# Mutations in a minibinder against an SCP domain-containing protein

Target, an SCP domain-containing protein from Petrosaviidae (possibly one domain of it): MAAFSPSSSSFPTTILCLLLFYPPRSLSNPSPGSGLVSFTGGKGNYPMMAREFLTAHNKVRSTVAERPFQWDRQLARVAKRWSEVRRADCALKHSRGPFGENMFWGSGWTWRAADAVTEWASEKDFYDAATNSCAVGRMCGHFTQIIWNSTVRIGCGRTECYGGGVIITCNYDPPGNYVGEFPLNATA

Starting minibinder, 86 residues: MREKVISENITAYYDDDTKTLTIKAKNPDDIEVEFDDENGKIYVHLGKKKLELPMKNVISISGNEEPGGRVALMVRLKPGTDFEIE

In the starting model, binder strand 7 paired backbone to backbone with target Met103, Trp105 and Ser107. Nonpolar binder side chains covered target Leu92 and Trp105, the loop after strand 7 met target Asn177 and Tyr178, and other strands reached target Gly137 to Met139. Below, residues numbered above 86 are the target's, and the rest are the binder's unless stated otherwise.

All structures and binding outcomes were computed, and none was measured.

## Trial 1: Met1Trp + Ile42Tyr + Gly63Trp

Met1 lay against target Gly137 and Arg138, Ile42 touched Trp105, and the Gly63 backbone bonded to Met103 and His142. The prediction flagged a possible affinity loss, leaving the starting design as the current lead.

Trp63 reached Leu92 and His94, Tyr42 hydrogen-bonded to Trp105, and Trp1 traded Arg138 for Val136. However, Val33 lost Leu92, and Phe35 lost Ala91 and Trp105. The bulky rings may have displaced existing packing.

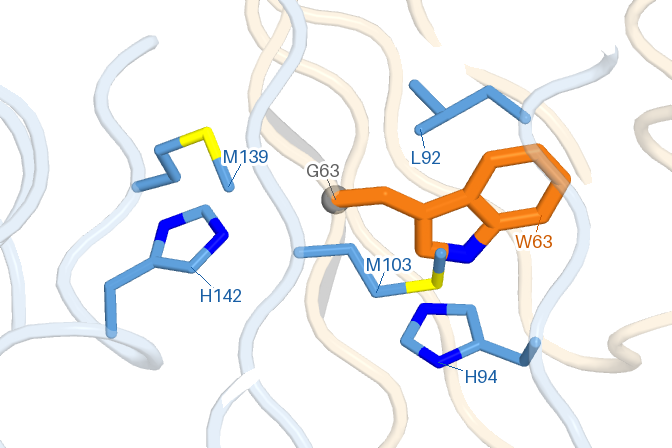
Gly63Trp near target Leu92, His94 and Met103, with the old side chain gray, the new one orange and target residues blue. Only one of the repeated predictions is pictured each time, with dashes for its possible hydrogen bonds; the text follows the consensus of the predictions, so the two can differ.

## Trial 2: Pro28Leu + Asn64Gln

Pro28 touched target Arg96, while Asn64 hydrogen-bonded to Asn102, Asn177 and the Glu101 backbone. The pair amounted to a predicted upgrade to binding and was carried forward.

Leu28 stayed against Arg96. Gln64 exchanged those bonds for one to the His142 backbone. The longer amide may have fitted better, although neither mutation was tested alone.

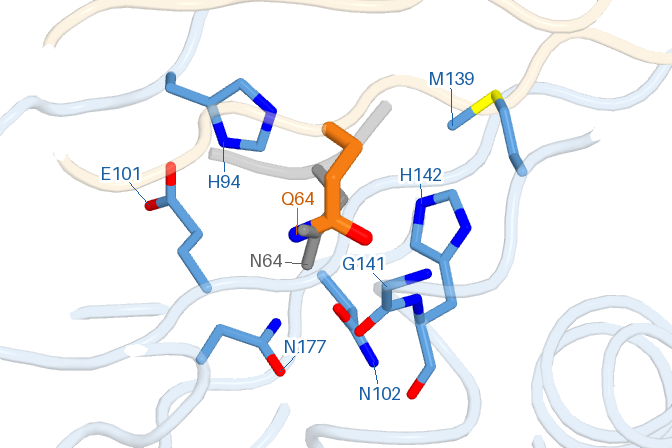
Asn64Gln among target Glu101, Asn102, His142 and Asn177.

## Trial 3: Met1Arg + Ile42Asn + Pro67Val

Met1 contacted target Gly137 and Arg138, Ile42 met Trp105, and Pro67 rested on Asn177 and Tyr178. In modelled binding, the variant fell far short of the current lead and was dropped.

Arg1 found no stable partner, Asn42 only grazed Trp105, and Val67 kept just Tyr178. Thinner packing at these separate sites probably added up.

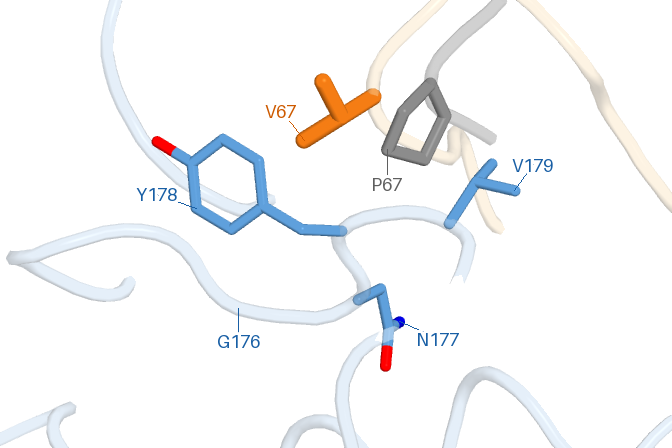
Pro67Val beside target Gly176 to Val179.

## Trial 4: Thr22Val + Met55Lys + Gly63Leu + Pro67Arg

Thr22 touched target Met139, Met55 grazed Trp105, Gly63 made only backbone bonds, and Pro67 lay on Asn177 and Tyr178. With these mutations, binding was expected to increase, and the variant became the current lead.

The pose shifted. Leu63 nestled against Leu92, Lys93, His94 and Met103, while Arg67 paired its backbone with Asn177 and Val179. Lys55 lay along Trp105 and bonded to the Gly163 backbone, and Val22 added Arg138. Fuller packing and extended backbone pairing plausibly both helped.

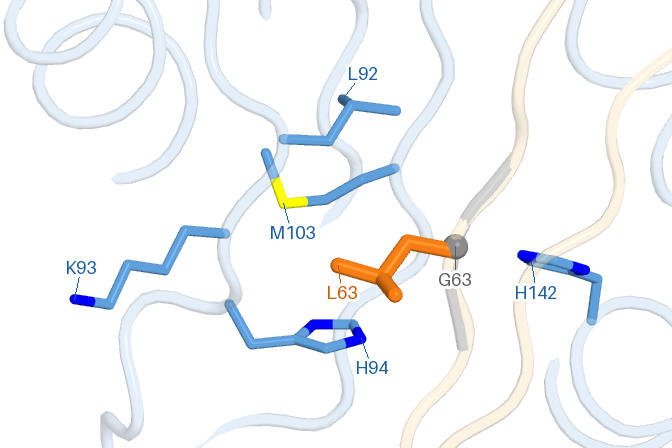
Gly63Leu near target Leu92, Lys93, His94 and Met103, with the old binder overlaid on the new pose.

## Trial 5: Ala12Gly + Phe35Val + Lys55Met + Ile61Glu

Ala12 touched target Phe4. Phe35, Lys55 and Ile61 all contacted Trp105, and Ile61 also covered Leu92. The set was predicted to weaken affinity and was not kept.

Gly12 lost its contact, Val35 missed Trp105, Met55 lacked the Gly163 bond, and Glu61 left Leu92. A smaller side chain and a carboxylate probably suited this nonpolar patch poorly.

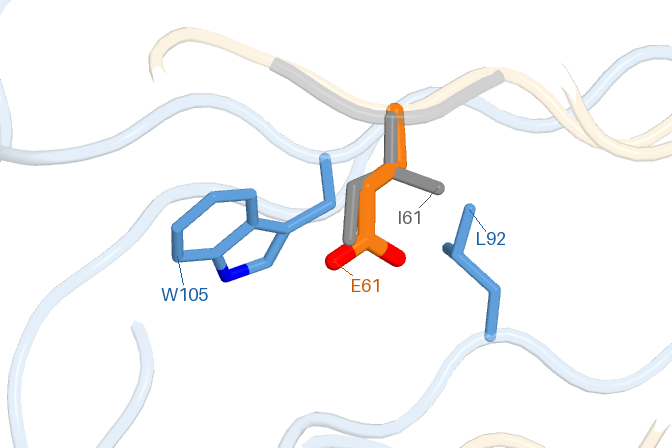
Ile61Glu beside target Leu92 and Trp105.

## Trial 6: Lys4Val + Leu28Gln + Thr81Leu + Ile85Gly

Binder Lys4 touched target Phe4, Leu28 met Arg96, Thr81 brushed target Pro6, and Ile85 contacted target Ala2. The computation flagged a possible loss of affinity, so the current lead stood.

The pose moved, and of the mutated residues only Gln28 retained its contact. Releasing the target's N-terminal segment may have mattered, as may placing a flexible glycine in the binder.

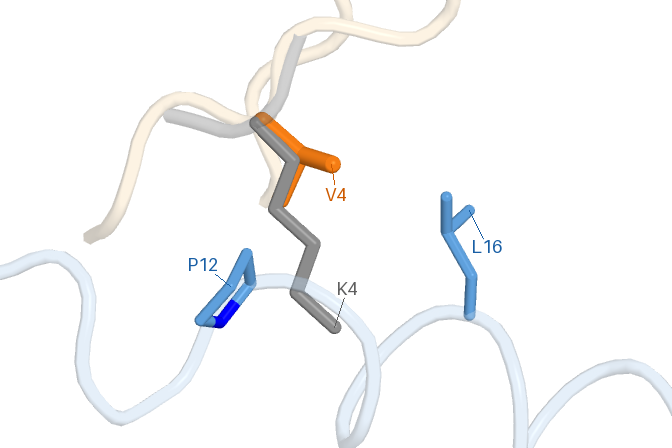
Lys4Val with target Pro12 and Leu16, the old binder superimposed on the new pose.

## Trial 7: Asp37Asn + Ala72Tyr + Met74Gln

Asp37 touched target Gly163, Ala72 met Met139, and Met74 skimmed Glu119 and Met139. The combination counted as an upgrade to computed binding and entered the current lead.

The new residues kept the same partners. Elsewhere, Glu66 gained Val179 and Arg67 bonded to the Phe99 backbone, while Lys24 lost its bond to Arg138. Tyrosine may have covered Met139 more fully, but the contacts gave no clear explanation.

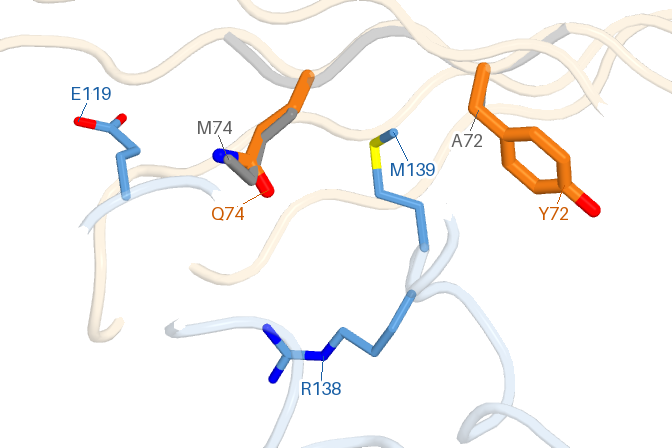
Ala72Tyr and Met74Gln near target Glu119, Arg138 and Met139.

## Trial 8: Glu3Ile + Gln74Tyr + Arg76Tyr

Glu3 contacted target Val136 and Gly137, Gln74 lightly touched Glu119 and Met139, and Arg76 formed a salt bridge with Glu119. The variant greatly underperformed the current lead in predicted binding and was discarded.

Tyr74 engaged Glu123 and Met139, but Tyr76 had no lasting contact and Ile3 scarcely reached Val136. Removing the positive charge opposite Glu119 may have contributed.

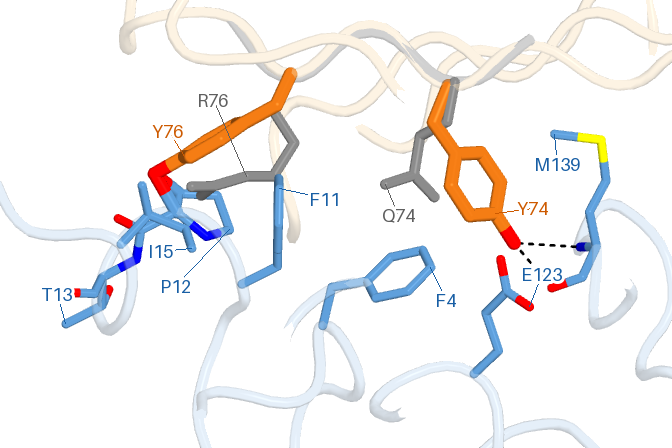
Gln74Tyr and Arg76Tyr with target Phe4, Glu123 and Met139, the old binder overlaid on the new pose.

## Trial 9: Val33Leu + Leu63Phe + Arg67Ala

Val33 grazed target Ala91, Leu63 sat against Leu92 to His94 and Met103, and Arg67 bonded to Phe99, Asn177 and Val179. Once these mutations were included, binding was expected to decrease, and they were not retained.

Leu33 reached Leu92, but Phe63 lost Lys93 and Ala67 merely touched Tyr178. The missing hydrogen bonds at position 67 were a plausible cause.

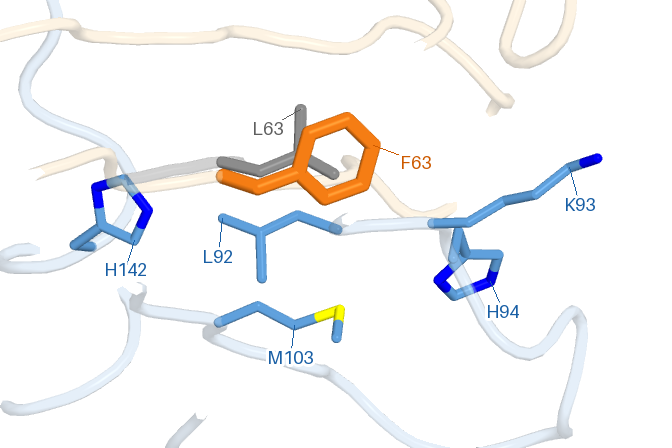
Leu63Phe among target Leu92, Lys93, His94 and Met103.

## Trial 10: Phe35Lys + Arg76Lys

Phe35 covered target Cys90, Ala91 and Trp105, and Arg76 paired with Glu119. The mutations weakened modelled affinity, leaving the current lead unchanged.

Lys76 preserved the salt bridge. Lys35 bonded to the Cys90 backbone but lost Ala91, and Ser60 lost its bond to Glu119. A charged, flexible chain was probably a poor substitute for the aromatic ring.

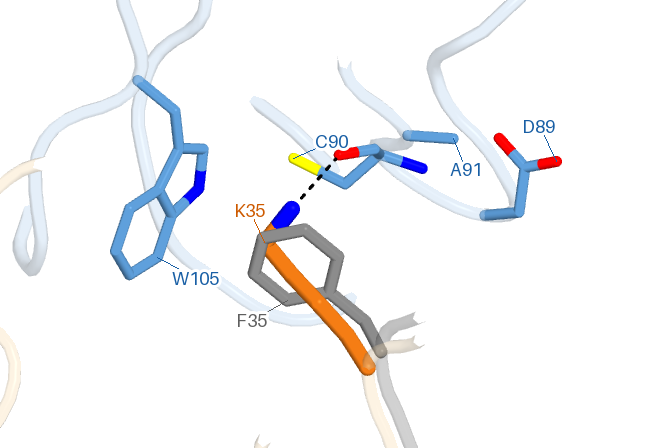
Phe35Lys beside target Cys90, Ala91 and Trp105.

## Trial 11: Asp15Asn + Asn37Val + Arg67Ala

Asp15 formed a salt bridge with target Arg138, Asn37 touched Gly163, and Arg67 held Phe99 and the Pro175 to Val179 loop. The model flagged a possible drop in affinity, and the variant was set aside.

Val37 kept Gly163. Asn15 gave up the salt bridge, although Asp17 took it over. Ala67 lost Phe99, Pro175 and Val179, as in trial 9, which again suggested a role for arginine without isolating it.

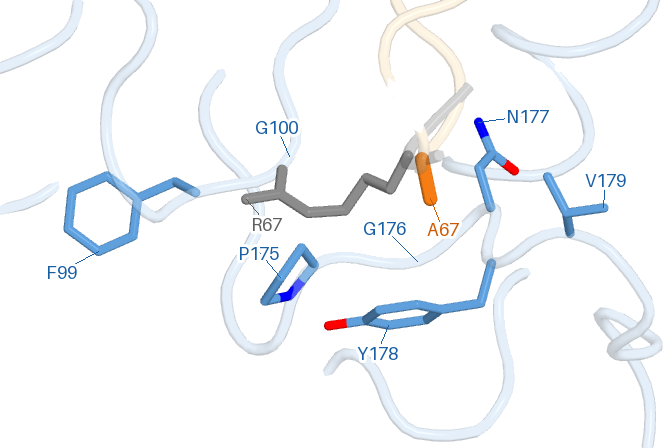
Arg67Ala near target Phe99 and Pro175 to Val179.

## Trial 12: Ile59Leu + Glu66Ala

Ile59 paired with the target Ser107 backbone and leaned on Trp111, while Glu66 touched Val179. The pair represented a large predicted downgrade to binding and was dropped.

Leu59 held Ser107 but left Trp111. Ala66 made no stable contact, and Arg67 lost its backbone bond to Val179. Both ends of strand 7 may therefore have loosened.

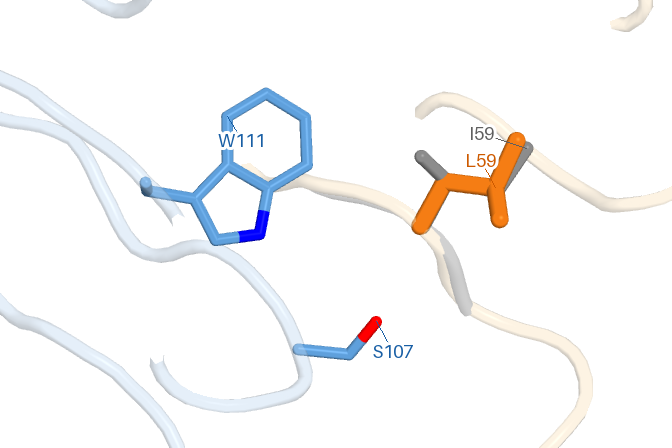
Ile59Leu beside target Ser107 and Trp111.

## Trial 13: Ile59Asn + Ser60Trp + Arg70Tyr

Ile59 contacted target Ser107 and Trp111, Ser60 touched Phe104 and Trp111 and bonded to Glu119, and Arg70 had no regular partner. The variant outperformed the current lead in computed binding and replaced it.

Asn59 kept Trp111 and added a hydrogen bond from its backbone to Ser107. Trp60 lay against Phe104, Trp111 and Glu119, while Tyr70 remained unengaged. Broader aromatic packing probably outweighed the lost serine bond, though Trp60 was not tested alone.

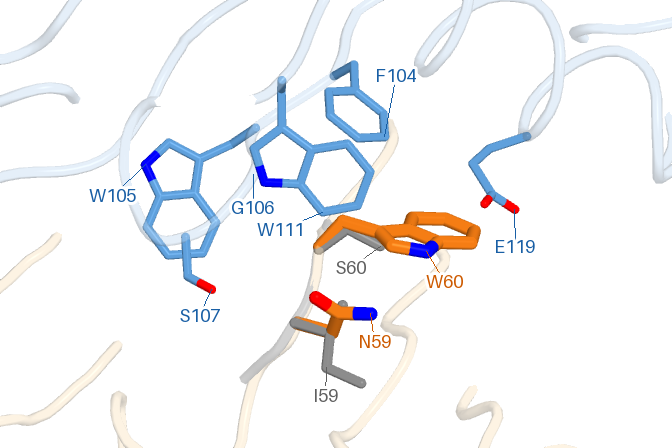
Ser60Trp and Ile59Asn near target Phe104, Ser107, Trp111 and Glu119.

## Trial 14: Glu66Lys + Leu73Val

Glu66 rested on target Val179, and Leu73 brushed Met139. With both replaced, binding was expected to decline, so the current lead was retained.

Lys66 only skimmed Asn177 and Val179, Val73 remained marginal, and Asp30 lost His94. As in trial 12, reduced contact with Val179 may have contributed.

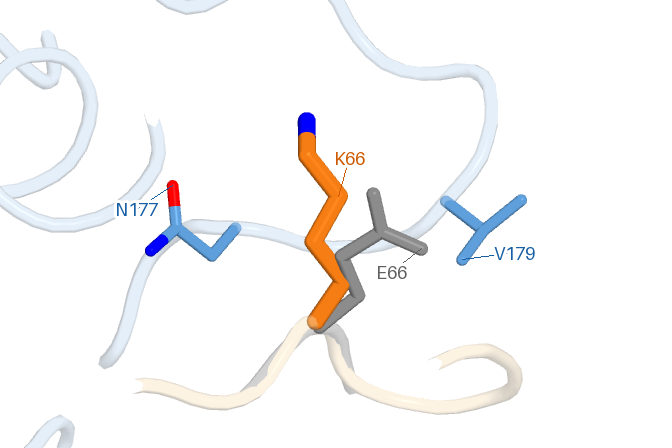
Glu66Lys beside target Asn177 and Val179, with the old binder superimposed on the new pose.

## Trial 15: Ile61Val + Gln74Tyr + Lys78Ser

Ile61 covered target Leu92 and Trp105, Gln74 bonded to Glu123 and touched Met139, and Lys78 grazed Ser107. The set sharply weakened predicted affinity and was rejected.

The binder could not be placed reliably, so contacts could not explain the result. Changing Ile61 and introducing Tyr74 had each also featured in an earlier unfavorable variant.

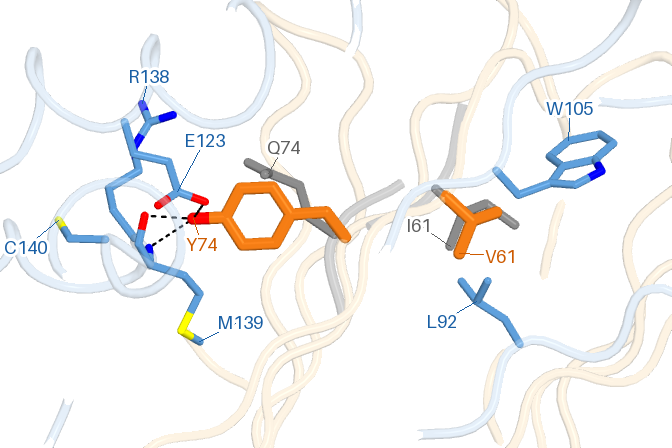
Ile61Val and Gln74Tyr with target Leu92, Trp105, Glu123 and Met139.

## The final design and the target's preferences

The best design came from trial 13 and also carried the mutations of trials 2, 4 and 7. It was predicted to bind far better than the start, with a confidently modelled interface.

Final sequence: MREKVISENITAYYDDDTKTLVIKAKNLDDIEVEFDNENGKIYVHLGKKKLELPKKNVNWISLQEERGGYVYLQVRLKPGTDFEIE

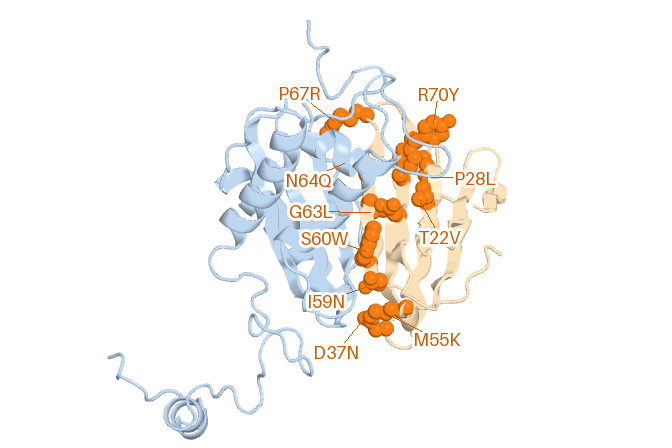
The final complex, with the target pale blue, the binder pale orange and side chains that differ from the start as orange spheres.

Because mutations were always combined, preferences at single positions remained inferences. The predictions favored a binder strand paired with target Met103, Trp105 and Ser107. It carried a residue at 59 that kept contact with Trp111, an aromatic at 60 for Phe104 and Trp111, isoleucine at 61 for Leu92 and Trp105, leucine at 63 for His94 and Met103, and glutamine at 64 near His142.

Around this strand, they favored Glu66 and Arg67 against the target's Pro175 to Val179 loop, Phe35 and the long Lys55 chain on Trp105, and Tyr72 and Gln74 beside Met139. They disfavored variants with aromatics at 63, tyrosine at 74, alanine at 67, polar replacements for Ile42, smaller or charged residues at 35 or 61, or loss of Glu66.